Designing a nanobody against a translation elongation factor-like protein

The target is a translation elongation factor-like protein, possibly just one domain of it. The site is a patch of strands and neighboring loops that mixes charged, polar and hydrophobic side chains. All structures and binding effects here are computed, and none has been measured.

Target sequence: MAGDITHYFPKVKAAVFKCRVPLAIGDAVWVKGRNTDFRQTVGSMQIDRRPIERAVKGQEIGLEVFKDVHEGDGIYLAKT

Starting nanobody: EVQLVESGGGLVQAGGSLRLSCVASGITISDDNLAWYRQPPGNERDWVATIPRSIILYADSVKGRFTVSRDNAKNTLYLQMNSLEPEDTATYYCWDLDNNIWGQGTLVTVSS

Predicted structure:
Amino acid sequence: MAGDITHYFPKVKAAVFKCRVPLAIGDAVWVKGRNTDFRQTVGSMQIDRRPIERAVKGQEIGLEVFKDVHEGDGIYLAKT
Amino acid sequence: EVQLVESGGGLVQAGGSLRLSCVASGITISDDNLAWYRQPPGNERDWVATIPRSIILYADSVKGRFTVSRDNAKNTLYLQMNSLEPEDTATYYCWDLDNNIWGQGTLVTVSS
């Protein structure tokens, strides 16, 4: 499990979570919750509105999501 | 029953161009989130490009050189690769993210 979504900004499609594992641009993730089930690439991540290319365990980041998500949805690394 | 089949790989000189195709059968991919990945020899699979429904995203290493497109009438995803470099040598895979289906890959070798 890469993280749990704690906040979602729908206008910019930014999902906020604390990373439990490293993430990088180009990784694939599975977003899953009660009403959410899709995969996407990590195409854009931010900390404090600054773009980043890599996140480490313990960092709170905003991930641009391809579809709307909800607080409590899980983020999982997908195997490539 | 459901397959993605890549083609168009081959041997090309540095500075050259290739166009890869990924043809879907058993599913329609016209509105799917689709991606190209590549696996250099002896390395992990690396992201190349993603075509979500609304925008196209590229890895920095290929921006300005590679172009993704789709032809919904042919149920096909394309990767146009220009200004090829030896570092682009890899097996190229297409991926339908919505159905979680990978193709078998097509080998691209760029010689210096």
């Amino acid at each position: 499990m890469a993280g749990d979504i704690t906040h979602y900004f729908p206008k910019v499609k930014a999902a906020v979570f604390k990373c439990r594992v490293p993430l990088a641009i180009g990784d694939a993730v599975w977003v899953k919750g009660r009403n959410t089930d899709f995969r996407q690439t990590v195409g854009s991540m931010q900390i404090d509105r600054r773009p980043i290319e890599r996140a480490v365990k313990g960092q709170e980041i905003g991930l641009e999501v391809f579809k709307d998500v909800h607080e409590g949805d899980g983020i999982y690394l997908a195997k490539t | 029953e459901v397959q993605l089949v890549e083609s168009g790989g081959g041997l090309v000189q540095a500075g050259g161009s290739l166009r890869l195709s990924c043809v879907a059968s058993g599913i329609t991919i016209s509105d799917d989130n689709l991606a190209w990945y590549r696996q250099p020899p002896g390395n992990e699979r690396d992201w190349v490009a993603t075509i979500p429904r609304s925008i196209i995203l590229y890895a920095d290493s290929v921006k300005g050189r590679f172009t993704v497109s789709r032809d919904n009438a042919k149920n096909t995803l394309y990767l146009q690769m220009n200004s090829l470099e030896p570092e682009d040598t890899a097996t190229y895979y297409c991926w339908d993210l919505d159905n979680n289906i990978w193709g078998q890959g097509t080998l691209v070798t760029v010689s210096s």

Residues are numbered sequentially along each chain, not by an antibody scheme. Mutations are always in the nanobody, and each trial is compared with the baseline, the best design so far.

Trial 1. In the starting design, L57 in CDR2 rests on target F66, while W95 and N100 in CDR3 meet target A28 and R39. What happens with L57Y, W95T and N100A?

Prediction: Computed binding goes down, and the variant cannot be placed reliably. Shrinking two CDR3 side chains may remove useful contact surface.

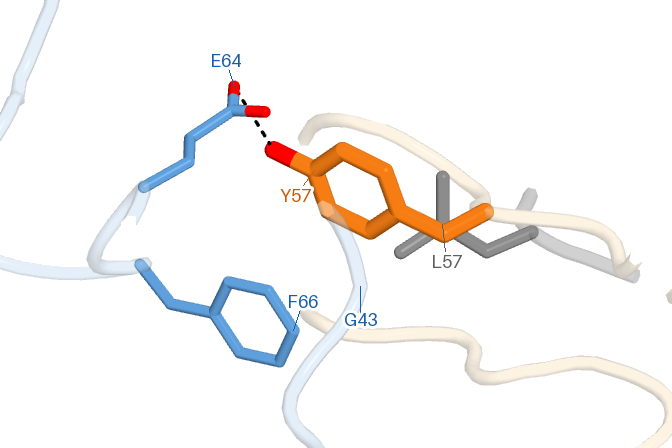
L57Y near target G43, E64 and F66, with the old side chain in gray, the new in orange and target residues in blue. These views use one predicted model apiece and draw its polar contacts as dashes; the description keeps to bonds found in a majority of the models.

Trial 2. T50 in CDR2 hydrogen-bonds to target T41 and touches target F66. W95 lies on target A28, and L97 in CDR3 on target R39 and Q40. How do T50V, W95H and L97Y fare?

Prediction: They are strongly disfavored by the calculation, leaving no trustworthy pose. Valine resembles threonine but lacks its hydroxyl, so a lost hydrogen bond may contribute.

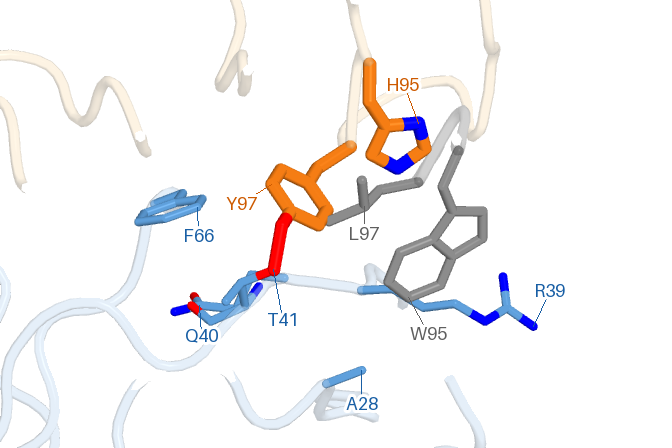
L97Y and W95H with target A28, R39, Q40, T41 and F66.

Trial 3. T50 and N100 contact target T41 and R39, while R53 in CDR2 has no steady partner. What about the aromatics T50W, R53Y and N100W?

Prediction: The variant badly underperforms in silico, and its placement is uncertain. Tryptophan may be too bulky where a small threonine sits against the target.

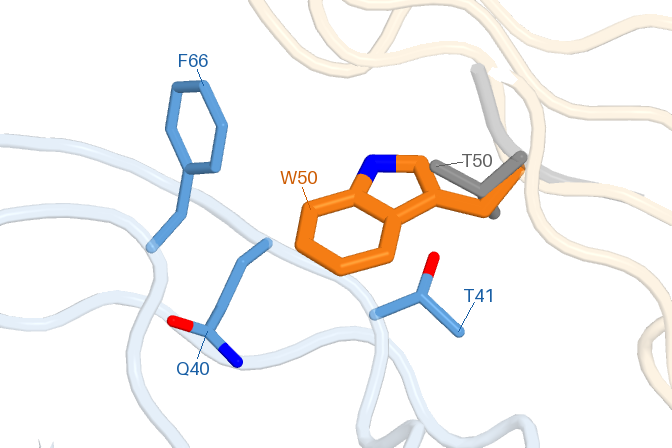
T50W beside target Q40, T41 and F66.

Trial 4. P52 in CDR2 touches target F66, whereas D31 in CDR1 and I55 in CDR2 make no lasting contact. What follows from D31N, P52W and I55K?

Prediction: Computed binding goes up sharply, and this becomes the baseline. W52 covers target F66 and K67. K55 forms a salt bridge with target E64 and also leans on F66, while N31 has no steady partner. The broad ring and the charge pair probably explain the gain, though neither is tested alone.

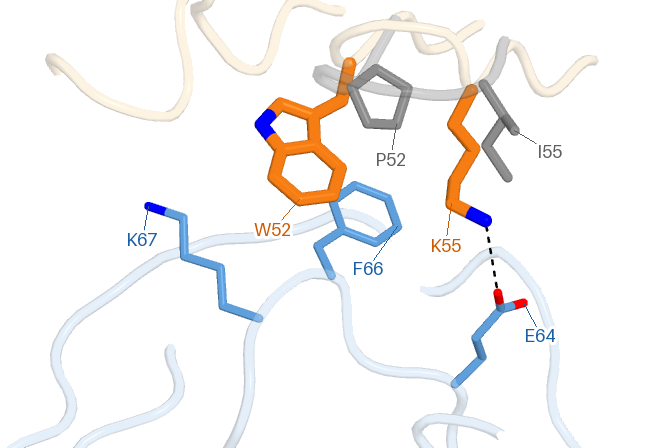
P52W and I55K with target E64, F66 and K67.

Trial 5. N33 in CDR1 hydrogen-bonds to the backbone of target R39 and touches target F66. L97 lies against target R39 and Q40. How do N33V and L97T compare?

Prediction: The pair is predicted to weaken binding greatly, and no dependable pose emerges. Valine's side chain cannot hydrogen-bond, and threonine offers less hydrophobic surface than leucine. Either could matter.

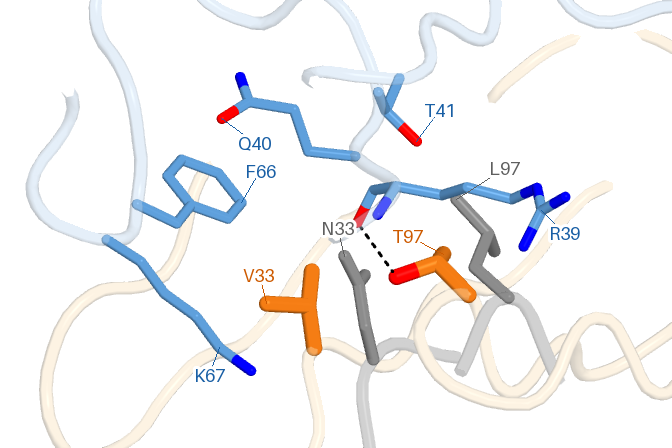
N33V and L97T among target R39, Q40, T41, F66 and K67.

Trial 6. W52 covers target F66 and K67, and K55 pairs with target E64. What do the branched hydrophobic replacements W52I and K55V do?

Prediction: They are computed to be very unfavorable, with the binding position unresolved. Ring and charge disappear together, which supports their joint value without separating their roles.

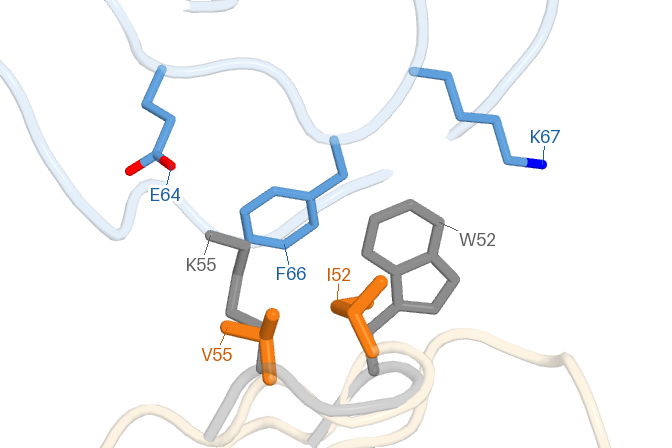
W52I and K55V facing target E64, F66 and K67.

Trial 7. L57 now only grazes target G43 and F66, and N100 sits against target R39. What is the effect of L57Q and N100K?

Prediction: Computed binding drops steeply, and the model settles on no clear pose. Lysine might be repelled by the target arginine, but the glutamine could also be responsible.

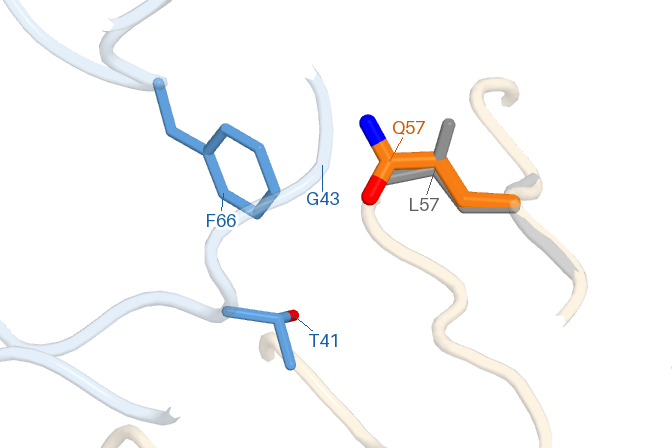
L57Q overlaid on the baseline's pose, near target T41, G43 and F66.

Trial 8. N33 bonds to the backbone of target R39, and L97 contacts target R39 and Q40. What comes of the larger side chains in N33Q and L97Y?

Prediction: This variant outperforms the baseline in silico and replaces it. Q33 hydrogen-bonds to the backbones of target R39 and T41 and touches target Q40 and F66. Y97 keeps leucine's contacts and adds a hydrogen bond to target T41. The extra reach seems to outweigh a lost bond between framework Y37 and the backbone of target G26.

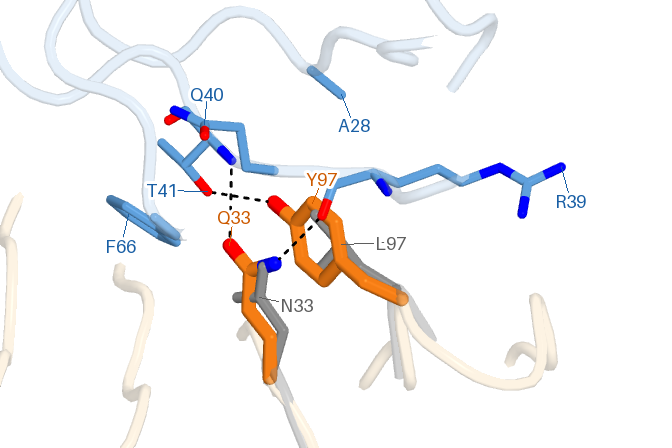
N33Q and L97Y with target A28, R39, Q40, T41 and F66.

Trial 9. Y97 touches target R39 and Q40 and bonds to target T41. Neither D32 in CDR1 nor R53 has a steady partner. Where do D32N, R53D and Y97L lead?

Prediction: The combination is disfavored by the calculation. N32 and D53 stay out of steady contact, and L97 retains only target Q40. Reduced contact at 97 may be the cost, although Q33 gains a hydrogen bond to target T41.

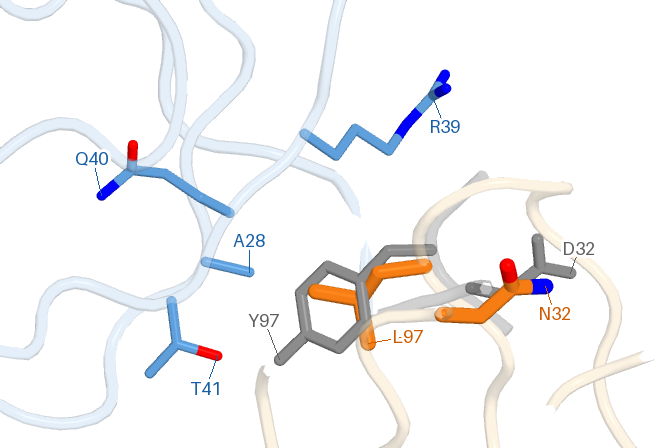
Y97L and D32N with target A28, R39, Q40 and T41.

Trial 10. Q33 bonds to the target backbone, L57 brushes target T41, G43 and F66, and D32 has no partner. How does the nanobody respond to D32N, Q33P and L57Y?

Prediction: It underperforms by a wide margin in silico, without a credible pose. Proline cannot make glutamine's hydrogen bonds and may also distort CDR1.

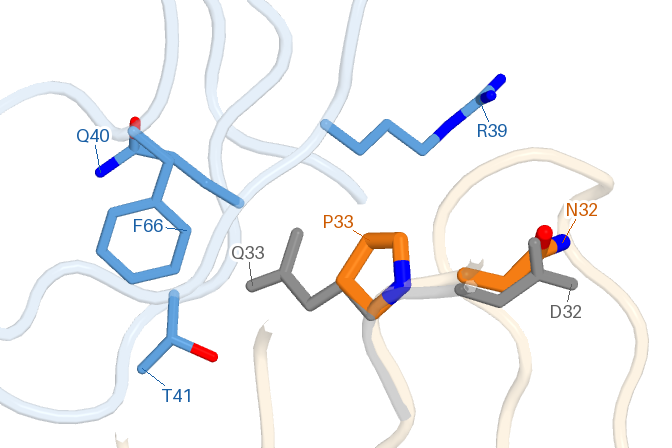
Q33P and D32N overlaid on the baseline's pose, by target R39, Q40, T41 and F66.

Trial 11. L57 skims the target around G43, and Y97 engages target R39, Q40 and T41. What changes with L57G and Y97M?

Prediction: Computed binding falls a long way. G57 loses touch with the target, and M97 reaches only target Q40. Nanobody Q33, T50 and N100 also lose contacts along target R39 to T41. Y37, W47 and T50 gain others, including the bond to target G26, but these apparently do not compensate.

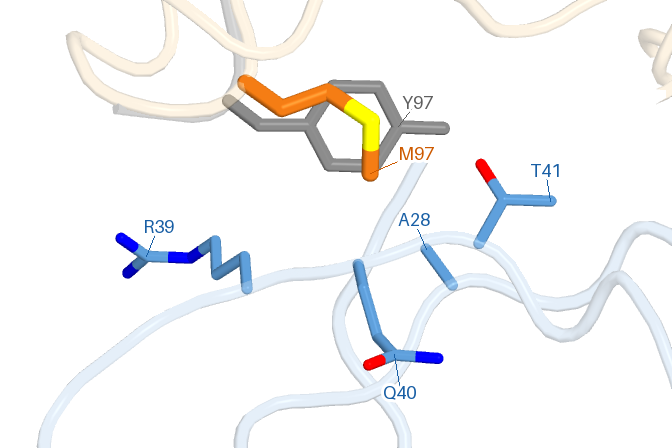
Y97M beside target A28, R39, Q40 and T41.

Trial 12. D98 in CDR3 just reaches target K67, L57 makes light contact near target G43, and Y97 spans target R39 to T41. What about L57M, Y97N and D98Y?

Prediction: The set is strongly disfavored by the calculation, and its pose is unreliable. Asparagine may be too small and polar to cover the surface beneath the tyrosine.

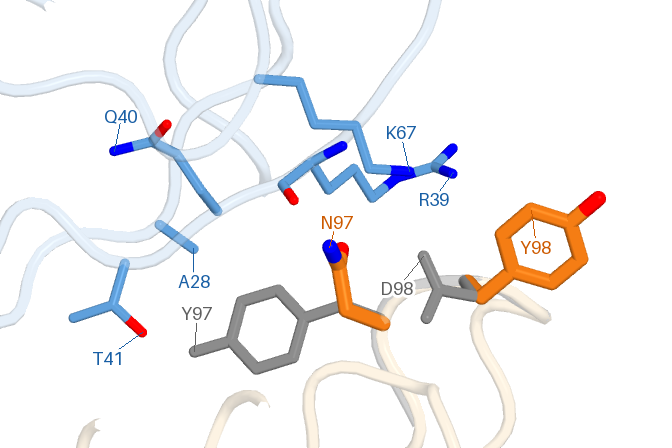
Y97N and D98Y overlaid on the baseline's pose, with target A28, R39, Q40, T41 and K67.

Trial 13. T50 and Y97 both hydrogen-bond to target T41, and W52 rests on target F66. How do T50M, W52L and Y97N perform?

Prediction: They are predicted to weaken binding severely, with no well-defined complex. Two aromatic rings and two hydroxyls go at once, so the cause cannot be narrowed to one mutation.

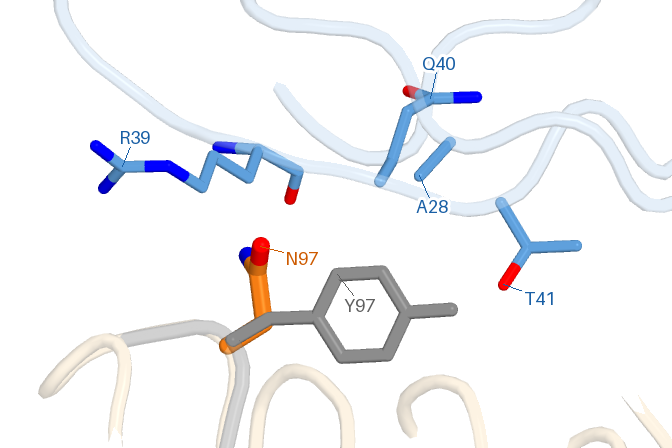
Y97N overlaid on the baseline's pose, near target A28, R39, Q40 and T41.

Trial 14. K55 pairs with target E64, L57 grazes target F66, and Y97 lies along target R39 and Q40. What results from K55R, L57Y and Y97K?

Prediction: This is computed to be highly unfavorable, and the nanobody's position is in doubt. Arginine preserves the charge at 55, but lysine at 97 would bring a positive charge near target R39, a possible liability.

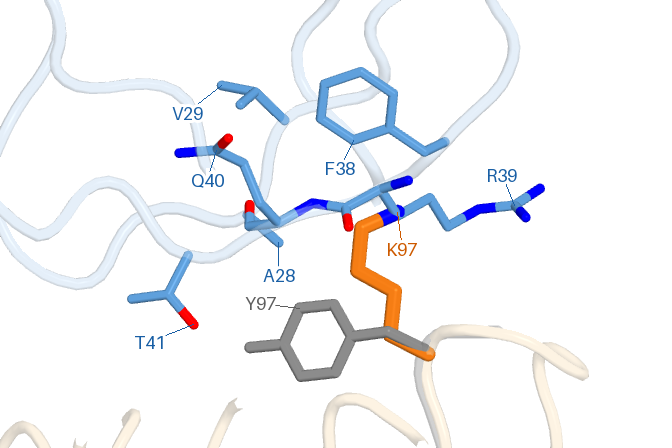
Y97K overlaid on the baseline's pose, among target A28, V29, F38, R39, Q40 and T41.

Trial 15. K55 forms its salt bridge with target E64, L57 brushes target G43, and N100 touches target R39. What do K55Y, L57F and N100D bring?

Prediction: Computed binding goes far down, and the nanobody adopts a different pose. Y55 meets target F9 and V16, F57 meets target F9, V12 and Q46, and D100 has no steady partner. Without the salt bridge, the new rings may be drawn to another hydrophobic patch.

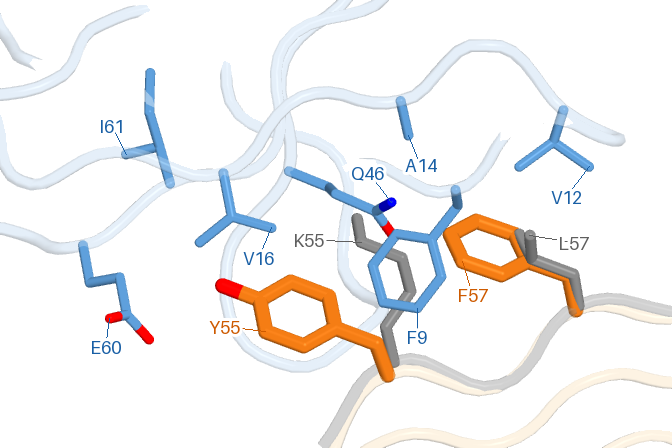
K55Y and L57F, with the baseline overlaid on the variant's pose, near target F9, V12, A14, V16, Q46, E60 and I61.

Trial 16. R53 has no steady contact, Y97 engages target R39, Q40 and T41, and D98 grazes target K67. What happens with R53D, Y97L and D98V?

Prediction: The mutations are favored by the calculation and carried forward. V98 rests on target F66, D53 brushes it, and L97 holds target R39 and Q40. W52 gains contact with target E64 and V65, while Q33 loses its bond to the R39 backbone. Trial 9 shares R53D and Y97L, so hydrophobic contact from V98 is a plausible difference, though leaving D32 intact could also matter.

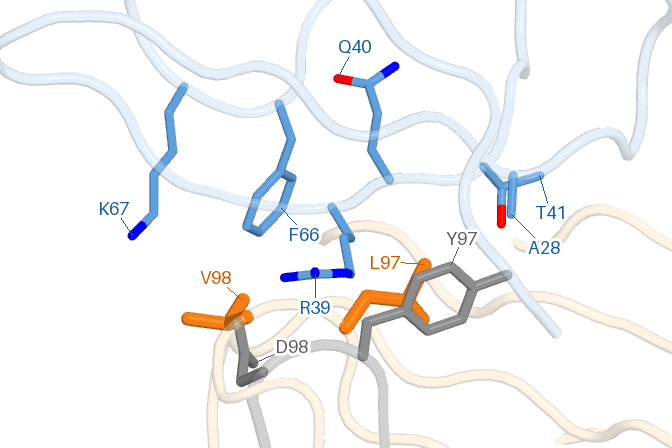
Y97L and D98V with target A28, R39, Q40, T41, F66 and K67.

The trial 16 design is the best overall. It has a confidently modelled interface and is predicted to bind far better than the start. It carries D31N, N33Q, P52W, R53D, I55K and D98V, with position 97 back at leucine.

Final nanobody: EVQLVESGGGLVQAGGSLRLSCVASGITISNDQLAWYRQPPGNERDWVATIWDSKILYADSVKGRFTVSRDNAKNTLYLQMNSLEPEDTATYYCWDLVNNIWGQGTLVTVSS

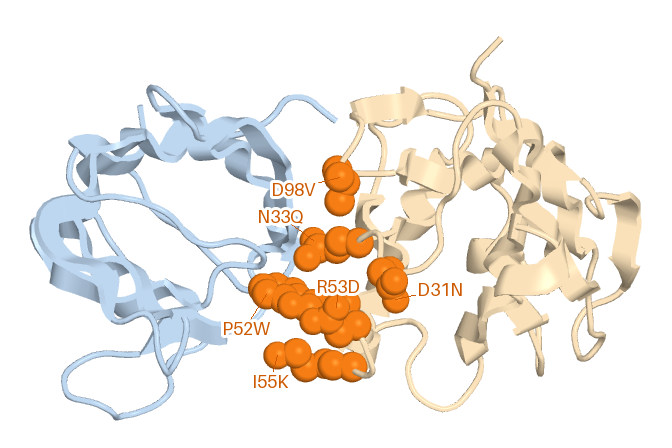
The final complex, with the target in pale blue, the nanobody in pale orange and side chains that differ from the start as orange spheres.

For this target, the predictions favor surrounding its F66 with a broad aromatic at nanobody position 52 and a small hydrophobic residue at 98, and pairing its E64 with lysine at 55. Along target R39 to T41, they favor hydrogen-bonding side chains, glutamine at 33 and threonine at 50, beside leucine or tyrosine at 97. Nanobody W95 and N100 also contact target R39, L57 rests on target G43, and framework Y37, W47 and W102 extend the interface to target G26 and T80.

The calculations disfavor variants with valine or proline at 33, short polar residues, methionine or lysine at 97, or aliphatic replacements for W52. Every tested combination that replaces T50, K55, L57, W95 or N100 is also disfavored. Because mutations always come in groups, these are cautions about combinations, and no single substitution is shown to be the cause.